The target is the rubrerythrin diiron-binding domain-containing protein from Archaeoglobus.

Target sequence: MEDKILILKGIIEKAYRIEAGFENEAYFHGFIEVLDDEQKRVLLKLIMDSEKHKITLEKLAKILGFELSKPEEIKFSYDDKRIFNEIYELEITAKILYEQISERFADILGENVEIFKELAREEEMHAKLVEKYVDRTLRIV

Starting binder: MSDEEKIDIGYLVVYIEMLKRAKRKPGDPKYKKYLDKVDKQKDILKEKYGIDEDEVDENKDEAKEFISSL

Co-folded model of the target and the binder:
């Protein structure tokens, strides 16, 4: 039981780094540098949703009896051609983390498991929103 | 508020946050760019909807919720 709670904490901490790091790094940088209005509207939604997800994770951590660590800076490519590729990968990563939380820890979470199922669905939607801006000819070296 | 008004309020909210972050780093060349974006977005809101910054503050939470629902 206590080992399972420590594993859950670790996964929530990884998700929090993504949510808090996105707000501080990729979304705002992309929002400033992107000229296309449709792309800006997508980033606008991601910014608003990520703030809500960050707050949700902070509240859930308190319920579970732990504090979330201040996130370290997440390094992104600041090349405009690559920013959506990097955002896409992080949205997929976040989706997987929330799915693992909901699938593996329902017994600990009780009714709170539905919050993580919804978070996973929202990250899948975010991935779909940015997928059309992903450049598949680009390679991260 | 119309859907377009809520989106345009959201732009101002984000530009103001960017400006606040740039203020913490004096001499940042992006500070003037962000200030220009804030000023232009305020003019858009005034011209299109007749609202000022106080009205934006009153309505920004509704705008944020709408943007999240998209």

All structures here are computer models, and the effects on binding are predicted from them rather than measured.

The first variant is Ile7Met, in binder helix 1, where the isoleucine rests against target Arg41. The mutation is predicted to be neutral, so the starting binder remains the reference. Methionine keeps Arg41 and also reaches target Leu44, while binder Arg21 loses its hydrogen bond and salt bridge to target Glu23. Either hydrophobic side chain seems to serve.

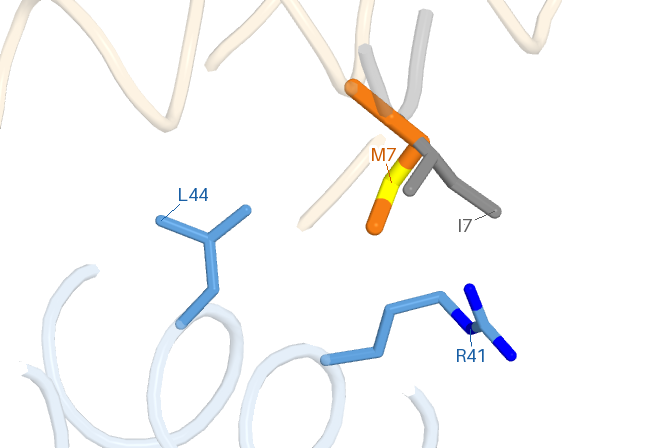
Ile7Met beside target Arg41 and Leu44, with the old side chain in gray, the new one in orange and target residues in blue. Dashes in these pictures mark polar contacts in a single prediction; the text follows the consensus of the predictions, so the two can differ.

Ile67Gln replaces a helix 3 residue that lies against target Leu44, Lys45 and Met48. Predicted binding is far weaker, and the binder can no longer be placed reliably. A polar amide is probably a poor partner for this largely nonpolar patch.

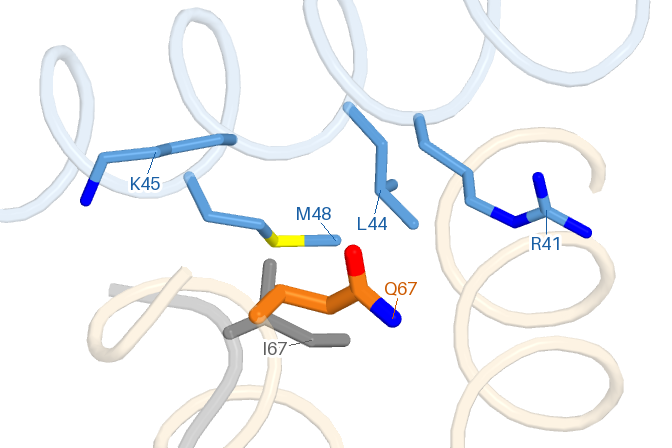
Ile67Gln with target Arg41, Leu44, Lys45 and Met48.

Val13Ala shortens a helix 1 side chain that only grazes target Met48. Affinity is expected to stay about the same. Alanine grazes Met48 too, suggesting that the valine adds little, and Arg21 again loses its hydrogen bond to the target.

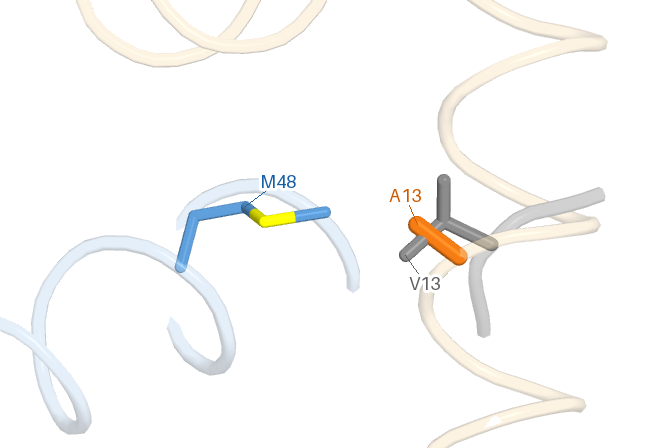
Val13Ala next to target Met48.

Gly10, also in helix 1, has only marginal contact with target Leu44 and Met48. Gly10Trp is expected to reduce affinity. The indole packs against both residues, but two polar links disappear: binder Arg21 to target Glu23, and binder Ser68 to target Asp49. The ring may be too bulky for the helix to sit as before.

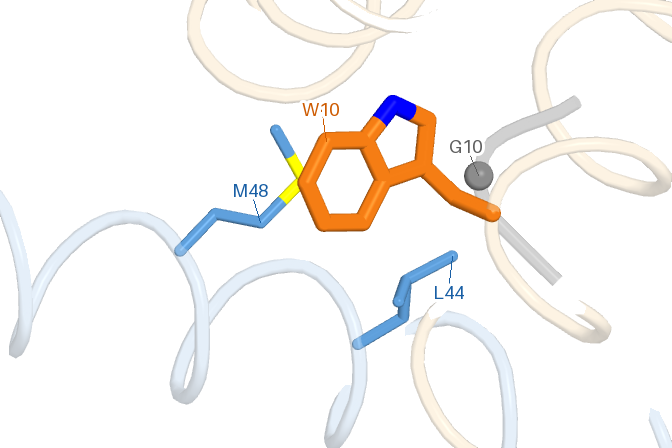
Gly10Trp with target Leu44 and Met48.

In helix 2, Tyr34Leu removes a ring that touches target Ile32. Predicted binding is essentially unchanged. Leucine meets target Phe28 instead, and its neighbors rearrange: binder Met18 trades Ile32 for target Tyr27, and binder Lys30 gains Phe28 as Val14 and Arg21 lose it. The gains and losses appear to cancel.

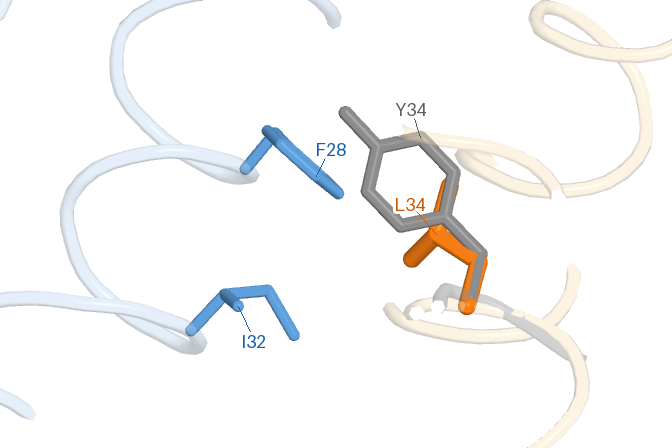
Tyr34Leu near target Phe28 and Ile32, with the old binder superimposed on the new pose.

Ile67Leu puts an isomer in place of the isoleucine that covers target Leu44, Lys45 and Met48. The mutation is predicted to be deleterious. Leucine holds on to Leu44 and Met48 but misses Lys45, which suggests that branching matters here as well as hydrophobicity.

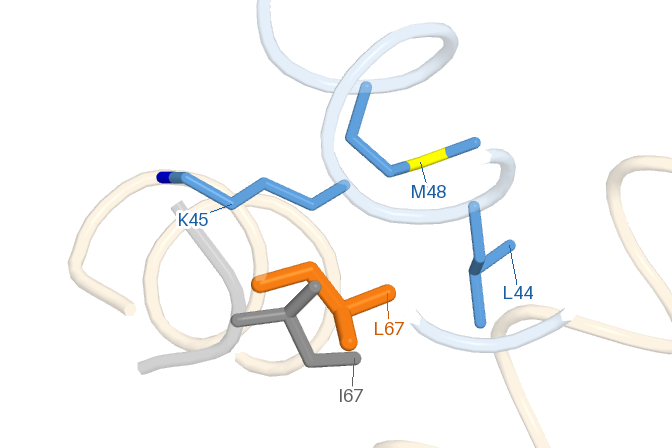
Ile67Leu with target Leu44, Lys45 and Met48.

Ile7Ala trims the side chain resting on target Arg41 to a methyl group. A large drop in affinity is predicted, with no dependable binding pose. Since methionine is tolerated, the position probably needs nonpolar bulk, whether to cover the target or to support the binder's own fold.

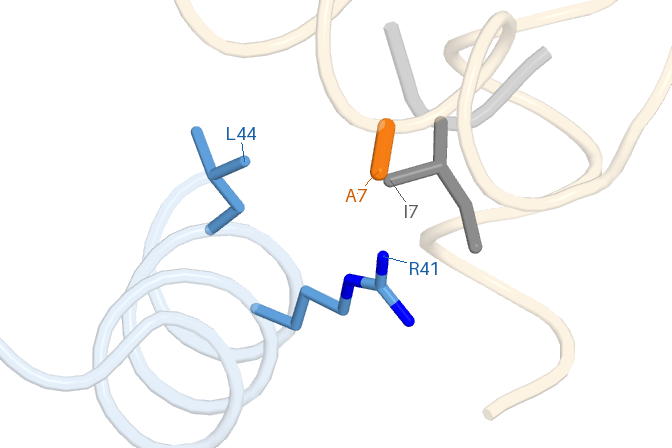
Ile7Ala beside target Arg41 and Leu44.

With Ile67Phe, an aromatic ring replaces the isoleucine on target Leu44, Lys45 and Met48. This is expected to reduce affinity sharply, and the modelled placement becomes uncertain. Together with glutamine and leucine, it points to a site that is selective for the size and shape of isoleucine.

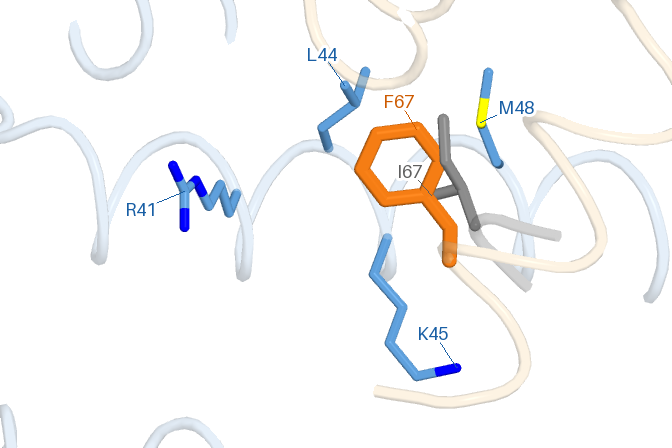
Ile67Phe with target Arg41, Leu44, Lys45 and Met48.

Gly10Lys adds a long, charged side chain where glycine just skims target Leu44 and Met48. Predicted binding is much weaker, and no trustworthy pose emerges. Lysine likely crowds the same space as tryptophan, with the added cost of a charge among nonpolar residues.

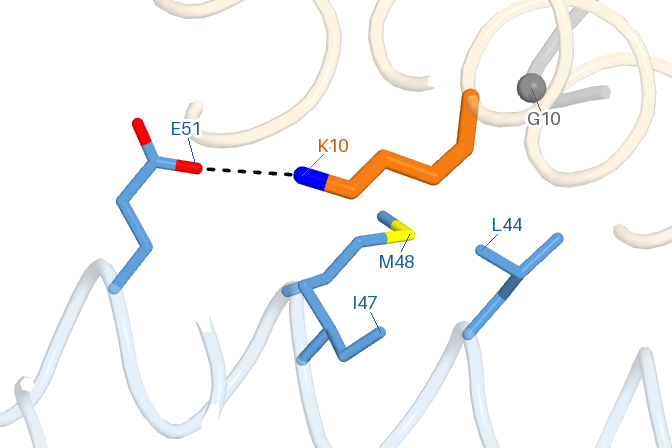
Gly10Lys with target Leu44, Ile47, Met48 and Glu51.

Glu65Trp changes a helix 3 residue that forms a salt bridge with target Lys52. The predicted effect is neutral. Tryptophan finds no lasting contact with the target, while binder Ser68 now touches Lys52. The salt bridge seems dispensable, as solvent-exposed ion pairs often are.

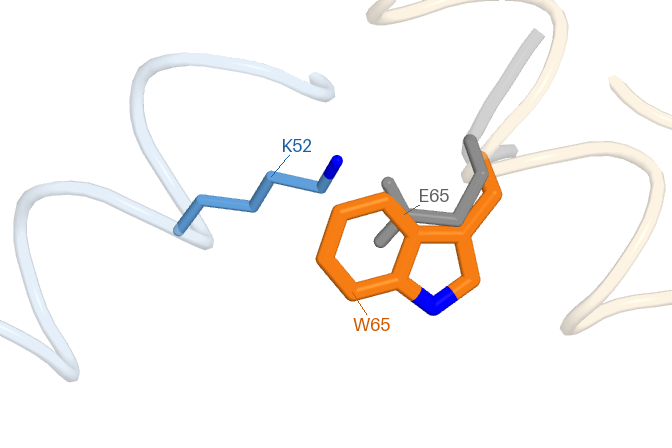
Glu65Trp and target Lys52.

At the binder's C-terminus, Leu70 makes a backbone hydrogen bond to target Lys45. Leu70Arg is expected to leave affinity much as it is. Arginine has no persistent contact, so this probably mobile end of the chain appears to contribute little.

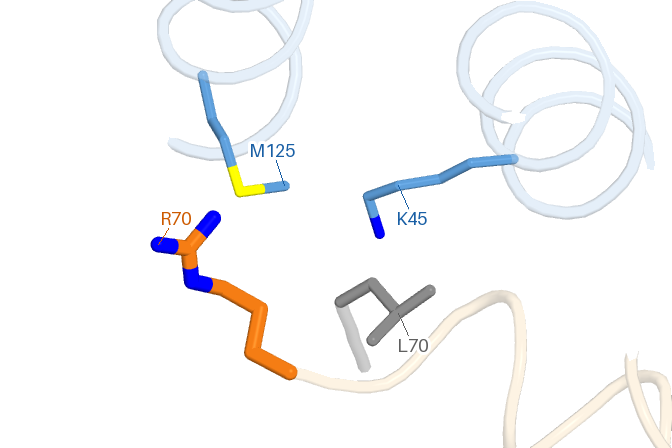
Leu70Arg with target Lys45 and Met125.

Tyr11Phe removes the hydroxyl from a helix 1 ring that sits on target Phe31 and Leu44. Predicted binding is comparable to that of the reference. Phenylalanine keeps both contacts and adds target Lys40, implying that the ring does the work.

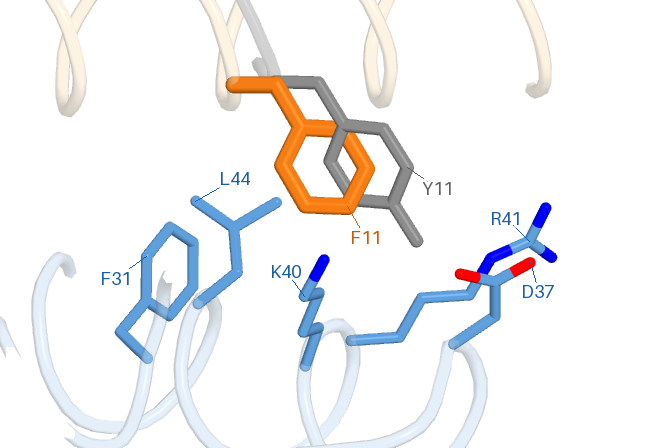
Tyr11Phe among target Phe31, Asp37, Lys40, Arg41 and Leu44.

Tyr34Trp enlarges the helix 2 ring that contacts target Ile32. The mutation is predicted to be neutral. Tryptophan spans target Phe28 and Ile32, and binder Lys25 pairs with target Glu73, but binder Met18 loses Ile32. As with leucine, packing seems to be redistributed with no net gain.

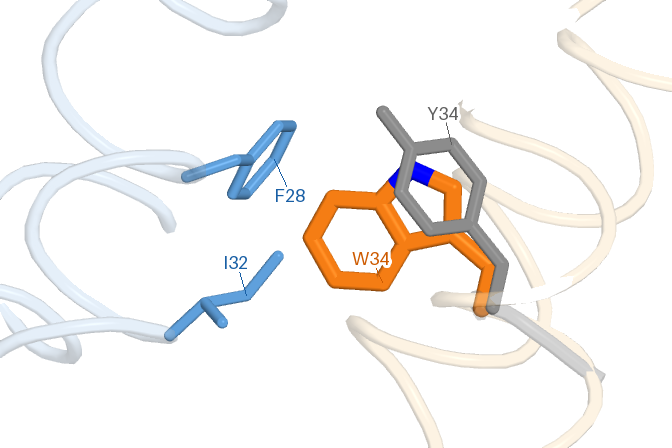
Tyr34Trp near target Phe28 and Ile32, with the old binder superimposed on the new pose.

Ser68, in helix 3, hydrogen bonds to target Asp49 and, through its backbone, to target Lys45. Ser68Arg is expected to enhance affinity greatly, and this variant becomes the reference. Arginine keeps the Lys45 bond and lies along target Met48, Asp49 and Lys52. It also hydrogen bonds to the Met48 backbone and forms a salt bridge with target Glu51. The likely reason for the gain is that its long stem packs on the target helix while delivering a positive charge to an acidic partner out of serine's reach.

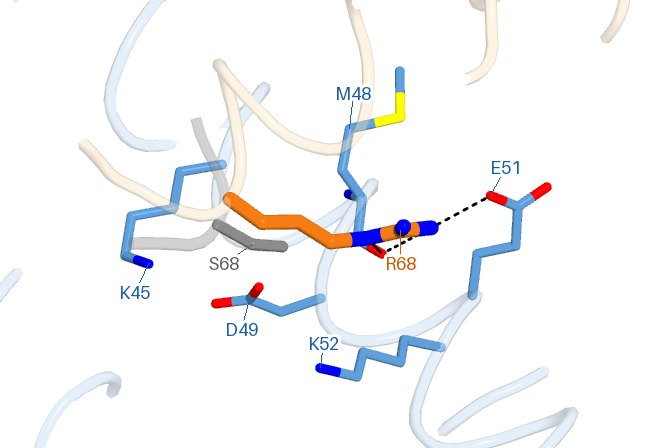
Ser68Arg with target Lys45, Met48, Asp49, Glu51 and Lys52.

In the Arg68 reference, Lys33 of helix 2 leans on target Ile32. Lys33Phe makes no clear difference to predicted binding. Phenylalanine contacts Ile32, but binder Met18, Tyr34 and Lys37 all lose that residue, and Met18 picks up target Asn24. The ring may simply displace existing packing.

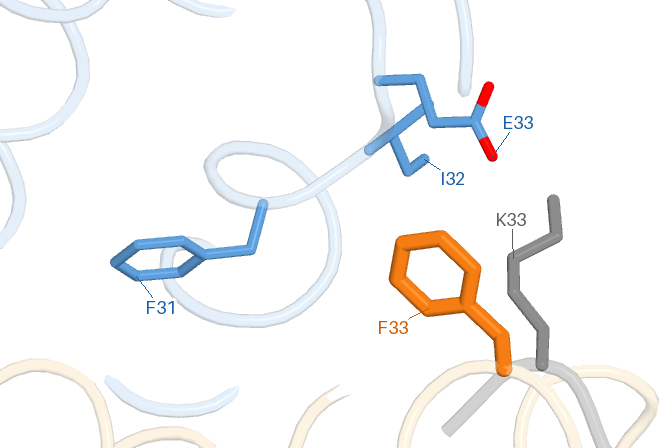
Lys33Phe with target Phe31, Ile32 and Glu33.

Lys30Tyr alters a helix 2 residue with no consistent target contact. Expected affinity is about the same. Tyrosine reaches target His29 and Tyr78, and binder Glu17 gains target Phe28. However, like charges draw close, with binder Asp28 near target Glu25 and binder Lys37 near target Lys40, which may offset the new packing.

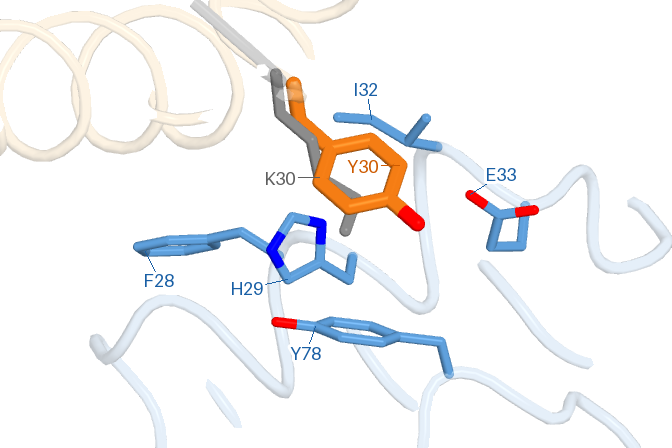
Lys30Tyr with target Phe28, His29, Ile32, Glu33 and Tyr78.

Gly10Met places a flexible, nonpolar side chain where glycine lightly brushes target Leu44 and Met48. Predicted binding is weaker. Methionine packs on both, and binder Tyr15 gains target Ile32, but binder Val13 loses Met48 and Arg68 loses its packing on target Asp49 and Lys52. As with tryptophan and lysine, the added volume probably interferes with close approach of the helices.

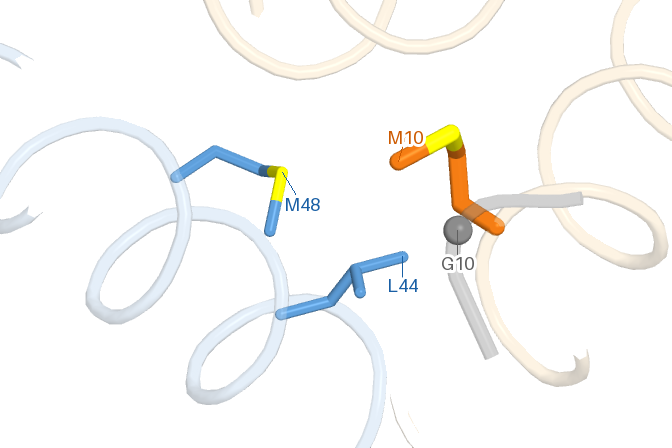
Gly10Met with target Leu44 and Met48.

Met18Leu changes a helix 1 residue packed against target Phe28 and Ile32. The mutation is predicted to be beneficial and joins Ser68Arg in the reference. Leucine keeps both contacts, while binder Tyr15 gains Ile32 and Glu17 gains Phe28. Those additions also appear separately in variants with no predicted benefit, so they are not a full explanation. The more compact, less flexible leucine may simply fit the patch better.

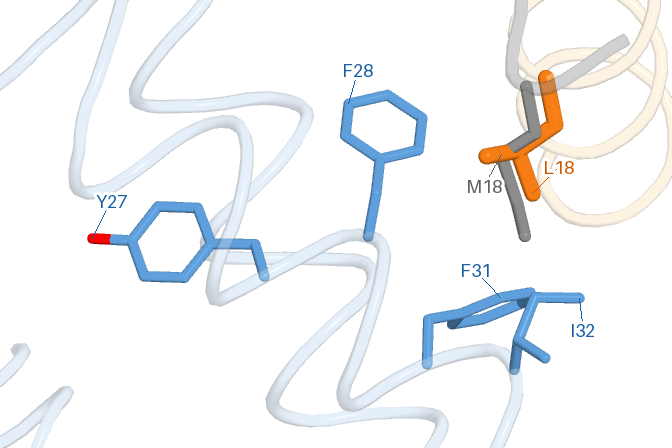
Met18Leu with target Tyr27, Phe28, Phe31 and Ile32.

Lys30Gln removes the charge from the helix 2 lysine that has no regular partner on the target. It is predicted to be neutral and is not kept. Glutamine makes no lasting contact either, consistent with a tolerant position at the edge of the interface.

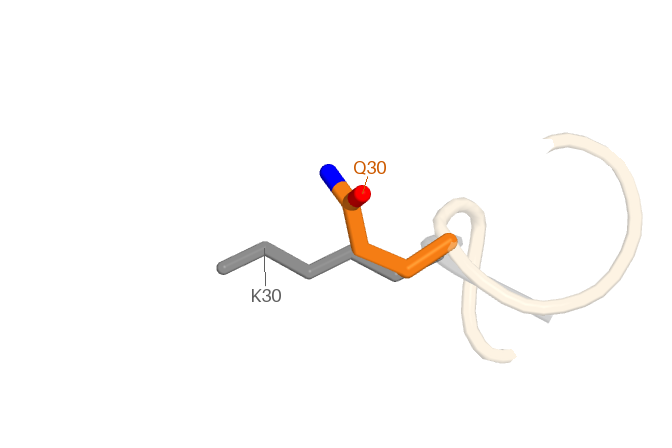
Lys30Gln, with no target residue near enough to be drawn.

The best design carries Met18Leu and Ser68Arg. Its interface is modelled with confidence, and its predicted binding is far stronger than that of the starting binder.

Final binder: MSDEEKIDIGYLVVYIELLKRAKRKPGDPKYKKYLDKVDKQKDILKEKYGIDEDEVDENKDEAKEFIRSL

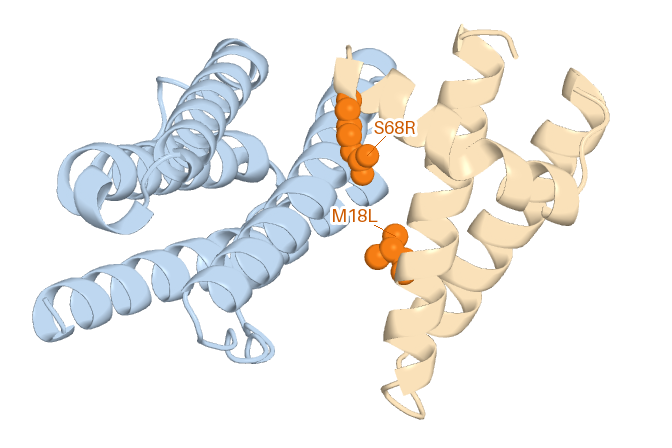
The final complex, with the target in pale blue, the binder in pale orange and the side chains that differ from the start as orange spheres.

The predictions favor a binder that covers the target's nonpolar surface from Phe28, Phe31 and Ile32 across to Leu44, Ile47 and Met48. Binder helix 1 does much of this with an aromatic ring at position 11, leucine in preference to methionine at 18, and the untested Val14 and Tyr15. Position 7 appears to need a sizeable hydrophobic residue, although Ile7 is not among the final model's contacts. In helix 3, the favored residues are isoleucine at 67, against target Leu44, Lys45 and Met48, and arginine at 68, combining packing with a salt bridge to target Glu51.

The changes to avoid, by these predictions, are long or bulky side chains in place of Gly10, alanine at 7, and polar, aromatic or differently branched replacements for Ile67. Binder positions 13, 30, 33, 34, 65 and 70 tolerate the mutations tried, but extra packing there brings no predicted gain.